Editing an antibody Fv against a GNAT family N-acetyltransferase

The target was a GNAT family N-acetyltransferase from Mycobacteriales: MAHTISHDEAGQRYVLTVEGQEAGFAAYTPVEGALDFDHTVVDNKFRGQGLSKPLIAGALDDVRKNNRKIRTSCSAVARFVEKNPEYQDLLAD

The starting Fv, numbered sequentially along each chain, was: VH: QVQLVQSGAEVKKPGASVKVSCKAFGYTFTDFAIHWVRQAPGQGLEWVGWILIRNGKTNYAQKFQGRVTMTRDTSISTAYMELSRLRSDDTAVYYCARWPIGRLLSYIWGQGTMVTVSS VL: DIQMTQSPSSVSASVGDRVTIACRASESVGISLNWYQQRPGKAPQLLIYAADFLDSGVPSRFSGSGSGTDFTLTINSLQPEDFATYYCQQSSRDPYTFGGGTKLEIK

Structure prediction before any mutation:
Amino acid sequence: MAHTISHDEAGQRYVLTVEGQEAGFAAYTPVEGALDFDHTVVDNKFRGQGLSKPLIAGALDDVRKNNRKIRTSCSAVARFVEKNPEYQDLLAD
Amino acid sequence: QVQLVQSGAEVKKPGASVKVSCKAFGYTFTDFAIHWVRQAPGQGLEWVGWILIRNGKTNYAQKFQGRVTMTRDTSISTAYMELSRLRSDDTAVYYCARWPIGRLLSYIWGQGTMVTVSS
Amino acid sequence: DIQMTQSPSSVSASVGDRVTIACRASESVGISLNWYQQRPGKAPQLLIYAADFLDSGVPSRFSGSGSGTDFTLTINSLQPEDFATYYCQQSSRDPYTFGGGTKLEIK
């Protein structure tokens, strides 16, 4: 199943697209020195396909590329970072 | 505390231009986009476009391409929308709004600026 | 452009009633669907974002549902302050089009 992750910078979110349809997003709020990932949603039509993992990974890869730091107010992102230690250097504080 | 304050009402003749200002208070202006939305008397809401404040990037609804210009001055926390070659069907209240919206982001619209285009 | 169609265009109701307003998109917008309340002479106020998430301070009598193309706003137990015009808006992709509005009037 083809999917893409894109950065909607004006909307402060990373958007998951599956077969040309918006399937979810990972939203963030800028805070001092970091992006606080505070809201992650995958549409019910696409749940059970493990799509939150590529969404969050794609978002955090872009954060790294842009030399930014994160906070993880969203439990899905927090859990992802716990399970994937290569992203833990992105944590602010 | 978080607030968008717009410039006052304008009366213009067809063919003229108008520039509406939107001054931001109470938040980091450069962290967000500003959307512009208009509403003709007795009508619904119509999206005009957005400006991303950090770098000045814009995107306009196709019907306004070539007639609208959105800018900002970060030194005074102010966004602008200029609409040129005005016609009578541009008569509307023009709103600015901070974007994005959501639970962790205070939603705010400016108070609106009435632009009347008449001969 | 994604066309947003609201129904009904107006509804008359009494305090205490339950009202449901529909919004249909011409193409899928996923869950990127917002609802606004507008009182006469005022700027719109956000009620619901991402189809079913209430904005801060919005009373729990408001709720949203749907995804893709079909969405509803429900107001349980109408209050006097709920008599206003309601708009949906898709925020999936530019232009971020609005529905035509639903005017909720006191019976």

All structures and effects on binding described here were computational predictions, and none was measured.

Round 1 made VL Ser92→Gly in CDR-L3, where the serine hydrogen-bonded to target Glu22. The edit was predicted to be strongly destabilizing for binding, and the Fv could no longer be placed reliably on the target. Losing the hydroxyl probably cost that bond, and glycine may also have loosened the loop.

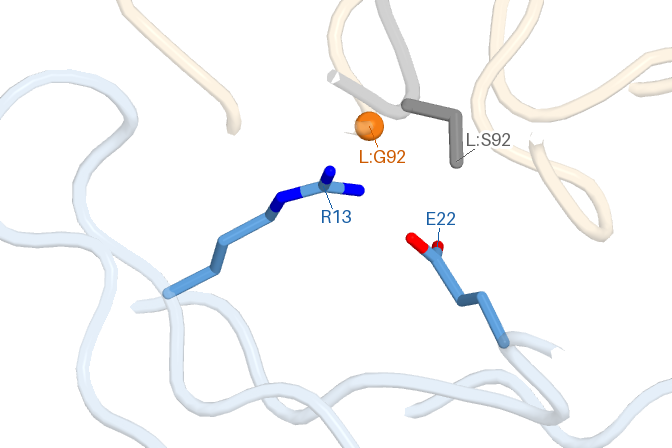
VL Ser92→Gly, with the old side chain in gray, the new residue in orange, and target Arg13 and Glu22 in blue. Throughout, dashed lines are the polar contacts of just the one model drawn; a bond that most other predictions lack is treated as absent in the text.

Round 2 combined VH Ala33→Ser, VH Leu52→Arg and VL Ser91→Phe. The alanine rested on target Ala10, the leucine on target Glu9, and the serine's backbone bonded to target Arg13. Predicted binding decreased sharply. No dependable binding mode emerged, so the loss could not be traced to any one edit.

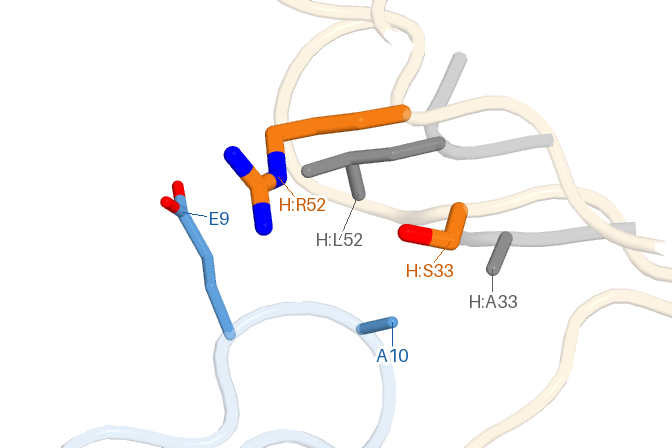
VH Leu52→Arg and Ala33→Ser beside target Glu9 and Ala10.

Round 3 tried VL Ser32→Trp in CDR-L1, replacing a hydrogen-bond partner of target Arg13 and Glu22. Computed affinity went far down, and the arrangement of the complex became uncertain. An indole was probably too bulky for a polar site that had suited a small hydroxyl.

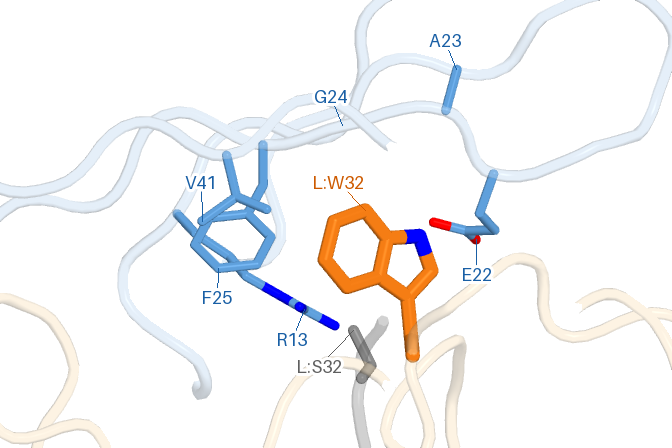
VL Ser32→Trp among target Arg13, Glu22, Phe25 and Val41.

Round 4 made VH Leu52→Asp in CDR-H2, where leucine lay against target Glu9. The modelled hold on the target was much weaker, with no convincing placement of the Fv. Putting a carboxylate beside a glutamate likely exchanged packing for repulsion.

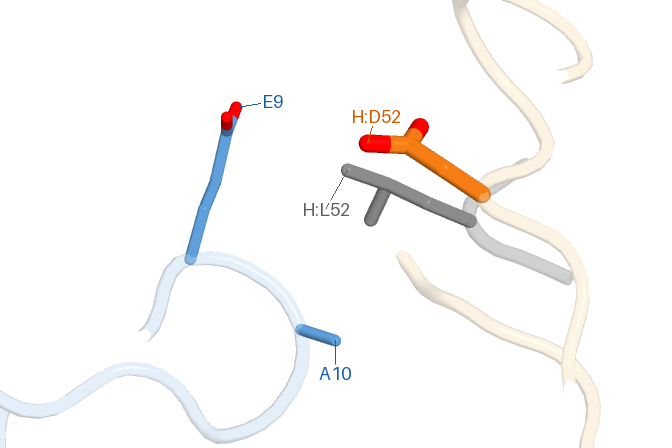
VH Leu52→Asp near target Glu9 and Ala10, with the variant laid onto the earlier design's pose.

Round 5 introduced VH Leu104→Gly in CDR-H3, at a leucine that leaned on target Asp38. This was predicted to stabilize binding, and the variant became the parent sequence. Glycine made no consistent contact, but VH Arg103 now packed against Asp38, and the VL Ser92 backbone gained a bond to target Arg13. Removing a greasy side chain from beside an acid may have let the loop settle more comfortably.

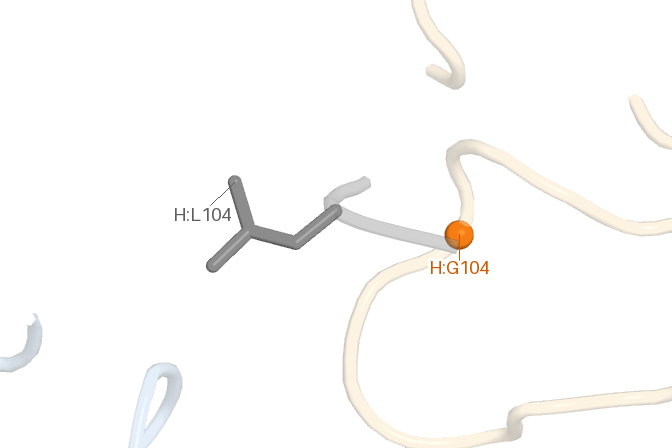
VH Leu104→Gly, with the old binder laid onto the new pose.

Round 6 brought together VH Ala33→Val, VH Leu52→Ile and the framework edit VL Tyr49→His. The alanine touched target Ala10, the leucine touched target Glu9 and Ala10, and the tyrosine only grazed target His39. Predicted binding increased, and all three edits entered the parent sequence. Val33 stayed against Ala10, Ile52 kept only Glu9, and His49 hydrogen-bonded to His39. VH Arg103 traded its packing on target Asp38 for a backbone bond, and both bonded to and lay against His39. Better polar pairing around His39 plausibly helped, although no edit was tested alone.

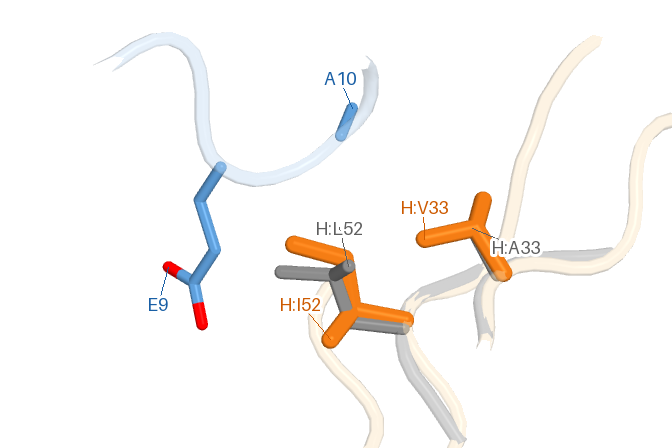
VH Leu52→Ile and Ala33→Val beside target Glu9 and Ala10.

Round 7 made VH Ile101→Tyr in CDR-H3, where isoleucine nestled among target Gly11, Arg13, Phe25 and Ala27. Expected affinity went down. Tyrosine kept only Gly11 and Arg13, and the bonds from VH Arg103 to target His39 and from the VH Gly104 backbone to target Asp38 disappeared, despite gains in CDR-H2. The long, flat ring probably fitted this patch less well than a branched aliphatic chain.

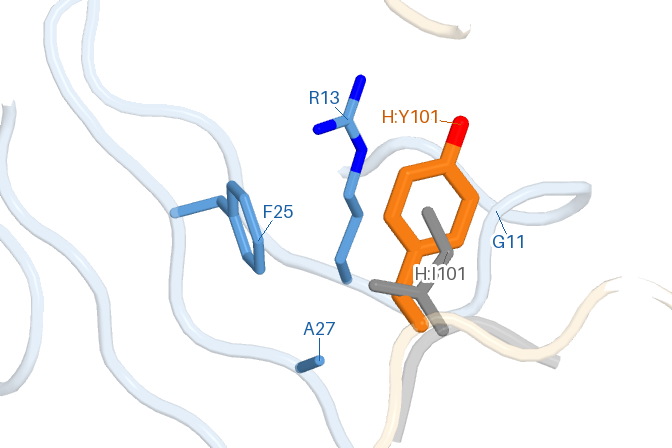
VH Ile101→Tyr with target Gly11, Arg13, Phe25 and Ala27.

Round 8 combined VH Ile52→Leu, VH Gly102→Ala and VL Ser32→Thr. The isoleucine met target Glu9, the glycine skimmed target Ala27 to Thr29, Asp38 and His39, and the serine bonded to target Arg13 and Glu22. The predicted hold was far weaker. Leu52 and Thr32 preserved the old contacts, Thr32 added packing on Arg13, and Ala102 pressed on Tyr28 and Thr29. However, VH Arg103 lost its bond to His39, and VL Ser91 its bond to Arg13. The added methyls may have displaced their neighbours, but their effects could not be separated.

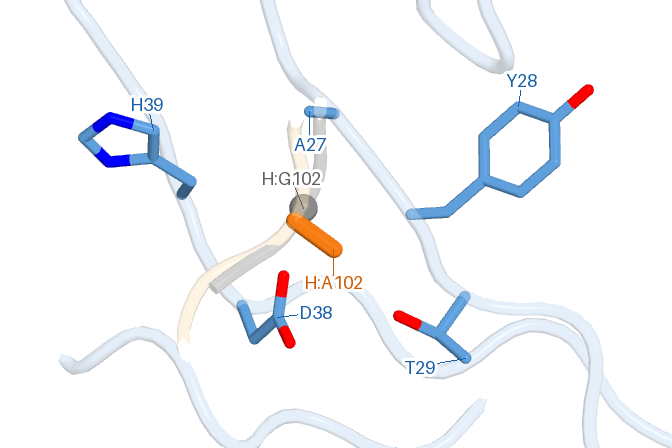
VH Gly102→Ala with target Tyr28, Thr29, Asp38 and His39.

Round 9 tried VL Tyr96→Arg in CDR-L3, where tyrosine brushed target Asp8 and Ala10. The computed verdict was roughly neutral for binding, so the parent sequence stood. Arginine formed a salt bridge with Asp8, but VH Arg103 lost its bond to target His39, and the two changes may have cancelled.

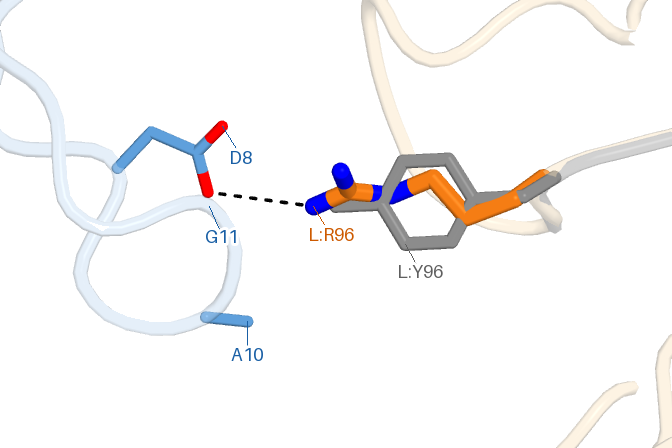
VL Tyr96→Arg near target Asp8, Ala10 and Gly11.

Round 10 made VH Val33→Phe in CDR-H1, at the contact with target Ala10. Predicted binding fell steeply, leaving no trustworthy model of the complex. Since alanine and valine had both been accommodated, the ring probably exceeded the available space.

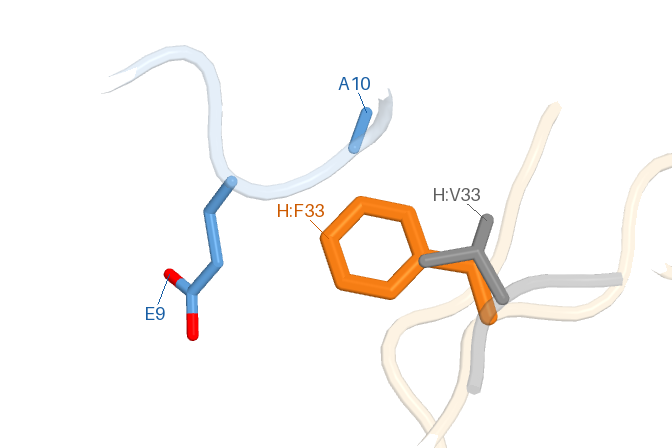
VH Val33→Phe beside target Glu9 and Ala10.

Round 11 tested VL Tyr96→His, again at the tyrosine lightly touching target Asp8 and Ala10. Modelled affinity was about flat, and the edit was not kept. Histidine found no lasting partner. VH Asn55 and VL Ser67 gained bonds to target Glu9 and Asp43, respectively, while VH Gly104 lost its bond to target Asp38. VL position 96 seemed to matter little.

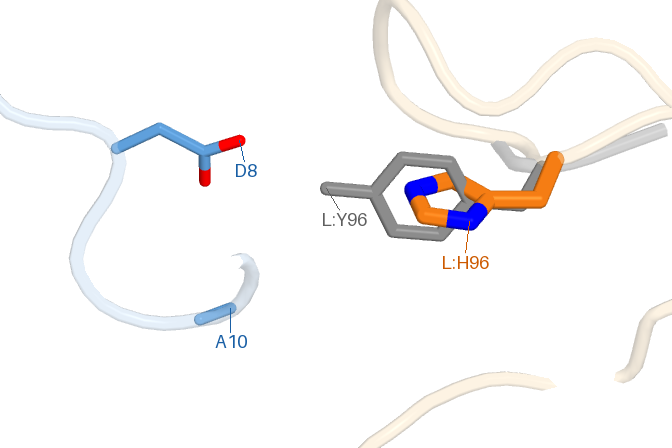
VL Tyr96→His near target Asp8 and Ala10.

Round 12 made VH Ile52→Ser, where isoleucine sat against target Glu9. The Fv's hold was predicted to be much weaker. Serine did not engage the target consistently, and the VH Gly104 bond to target Asp38 was lost. Like the aspartate result, this suggested a need for aliphatic bulk here, even beside a charged residue.

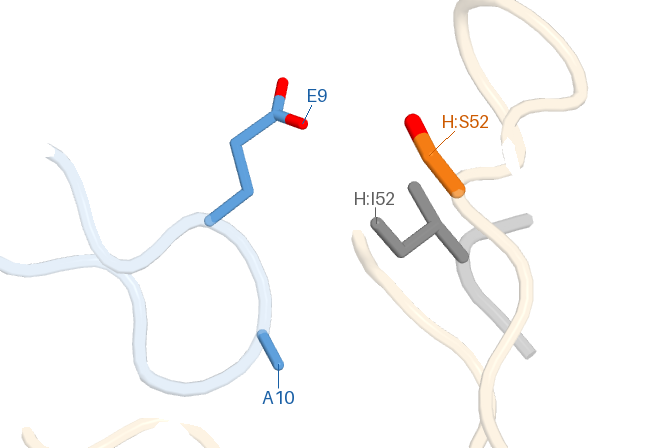
VH Ile52→Ser beside target Glu9 and Ala10.

Round 13 combined VH Arg54→Lys, VL Phe53→Ile and VL Ser92→Lys. The arginine, initially paired with target Glu9, by now had no regular partner. The phenylalanine covered target His39 and Val41, and the serine bonded to target Arg13 and Glu22. The set was computed to be strongly destabilizing for binding. Lys54 stayed unengaged and Ile53 kept the packing, but Lys92 lost the serine's bonds, and CDR-H3 lost bonds to target Asp38 and His39. Lys92 was a plausible cause, though this round did not isolate it.

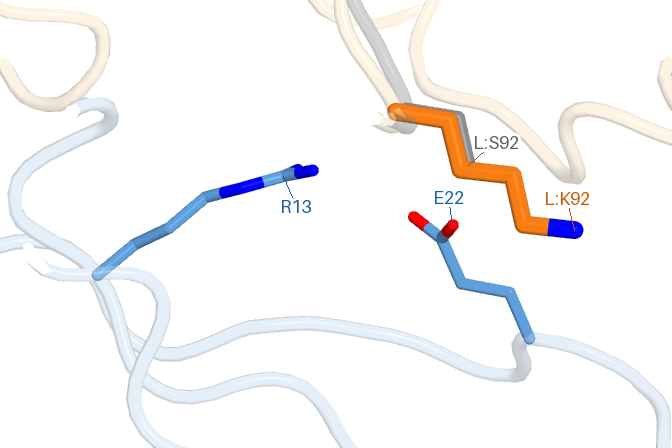
VL Ser92→Lys with target Arg13 and Glu22.

Round 14 made VH Pro100→His in CDR-H3, where proline just reached target Gln12. Predicted binding increased, and the edit joined the parent sequence. Histidine both packed against and hydrogen-bonded to target Gln12 and Thr29. VH Phe32 shifted from target Pro30 to Thr29, and CDR-H2 gained contacts with target Glu9 and Ala10, while VH Ile101 let go of target Gly11 and Phe25. The imidazole probably suited these polar neighbours by offering bonds that proline could not.

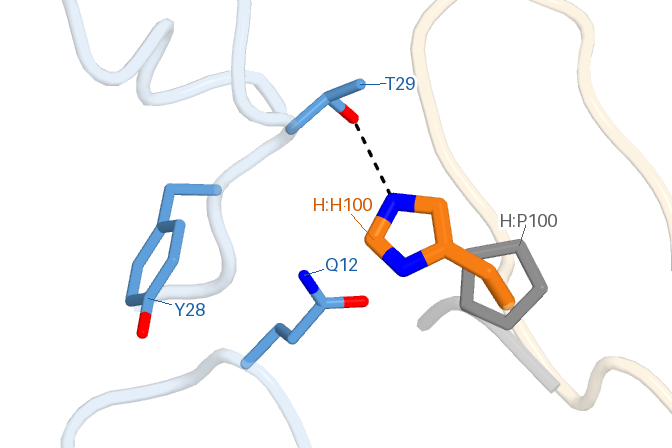
VH Pro100→His with target Gln12, Tyr28 and Thr29.

Round 15 tested VL Ser92→Lys alone, at the serine bonded to target Glu22 and, through its backbone, to target Arg13. Expected affinity dropped a long way. Lysine made only glancing contact with either. Together with the glycine result, this implied that a short, well-placed hydroxyl mattered more than a charge complementary to Glu22.

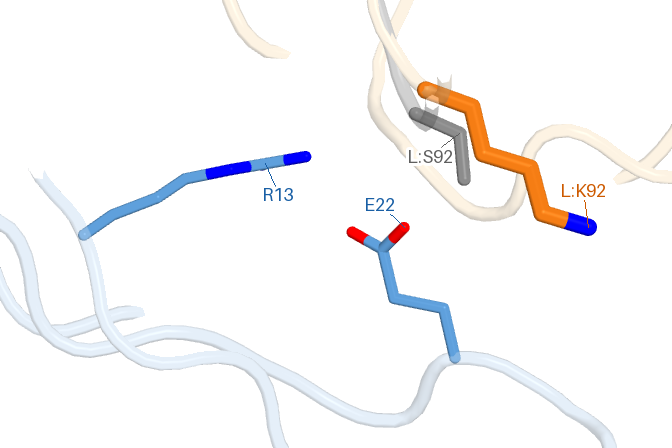
VL Ser92→Lys beside target Arg13 and Glu22.

Round 16 made VH Arg103→Trp. The arginine now lay across target Thr29, Val31 and Asp36, forming a salt bridge with the aspartate. The modelled hold was far weaker. Tryptophan packed against target Thr29, Val31 and Asp38 and hydrogen-bonded to both aspartates, but the salt bridge was gone, as was the bond from VH Asn55 to target Glu9. The new contacts apparently could not replace a positive charge at this acidic patch.

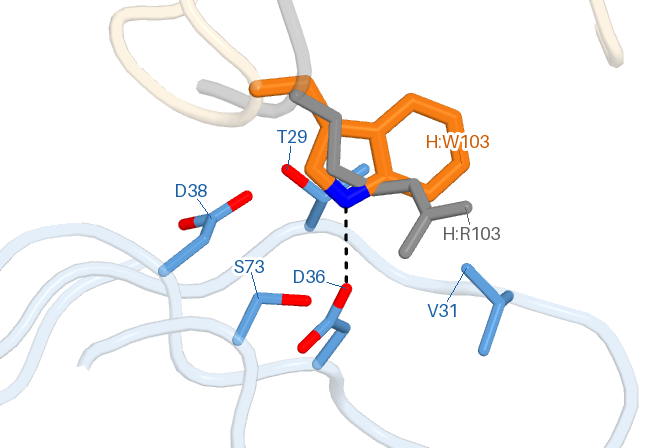
VH Arg103→Trp with target Thr29, Val31, Asp36 and Asp38.

The best design was the parent sequence from round 14, carrying VH Ala33→Val, Leu52→Ile, Pro100→His and Leu104→Gly, plus VL Tyr49→His. Its interface was modelled with confidence, and it was predicted to bind far better than the start.

Its sequence was: VH: QVQLVQSGAEVKKPGASVKVSCKAFGYTFTDFVIHWVRQAPGQGLEWVGWIIIRNGKTNYAQKFQGRVTMTRDTSISTAYMELSRLRSDDTAVYYCARWHIGRGLSYIWGQGTMVTVSS VL: DIQMTQSPSSVSASVGDRVTIACRASESVGISLNWYQQRPGKAPQLLIHAADFLDSGVPSRFSGSGSGTDFTLTINSLQPEDFATYYCQQSSRDPYTFGGGTKLEIK

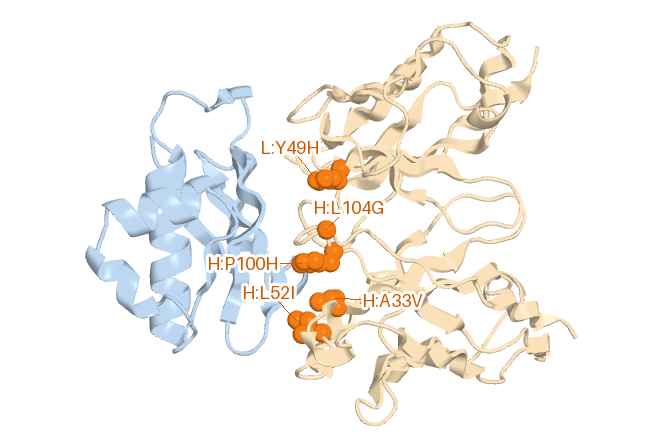
The whole final complex, with the target in pale blue, the binder in pale orange and the side chains that differ from the start as orange spheres.

Overall, the predictions favored serines at VL 32 and 92, bonding to target Arg13 and Glu22 with support from the VL Ser91 backbone. Around target Glu9 and Ala10 they favored modest aliphatic side chains, valine at VH 33 and isoleucine at VH 52, alongside VH Trp50 and Asn55. In CDR-H3 they preferred histidine at VH 100 for target Gln12 and Thr29, isoleucine over tyrosine at 101, arginine at 103 for target Asp36, and glycine at 104 and possibly 102. VL Ile31 and Phe53 supplied hydrophobic packing around target Val41, and VL His49 offered target His39 a polar partner, though its individual worth was untested. VL 96 tolerated both replacements tried.

The predictions argued against large aromatics at VL 32, VH 33 and VH 103, small polar or acidic residues at VH 52, and glycine or lysine at VL 92. A new salt bridge or extra packing was not enough on its own. The favored side chains fitted the available space and left the surrounding hydrogen bonds largely intact.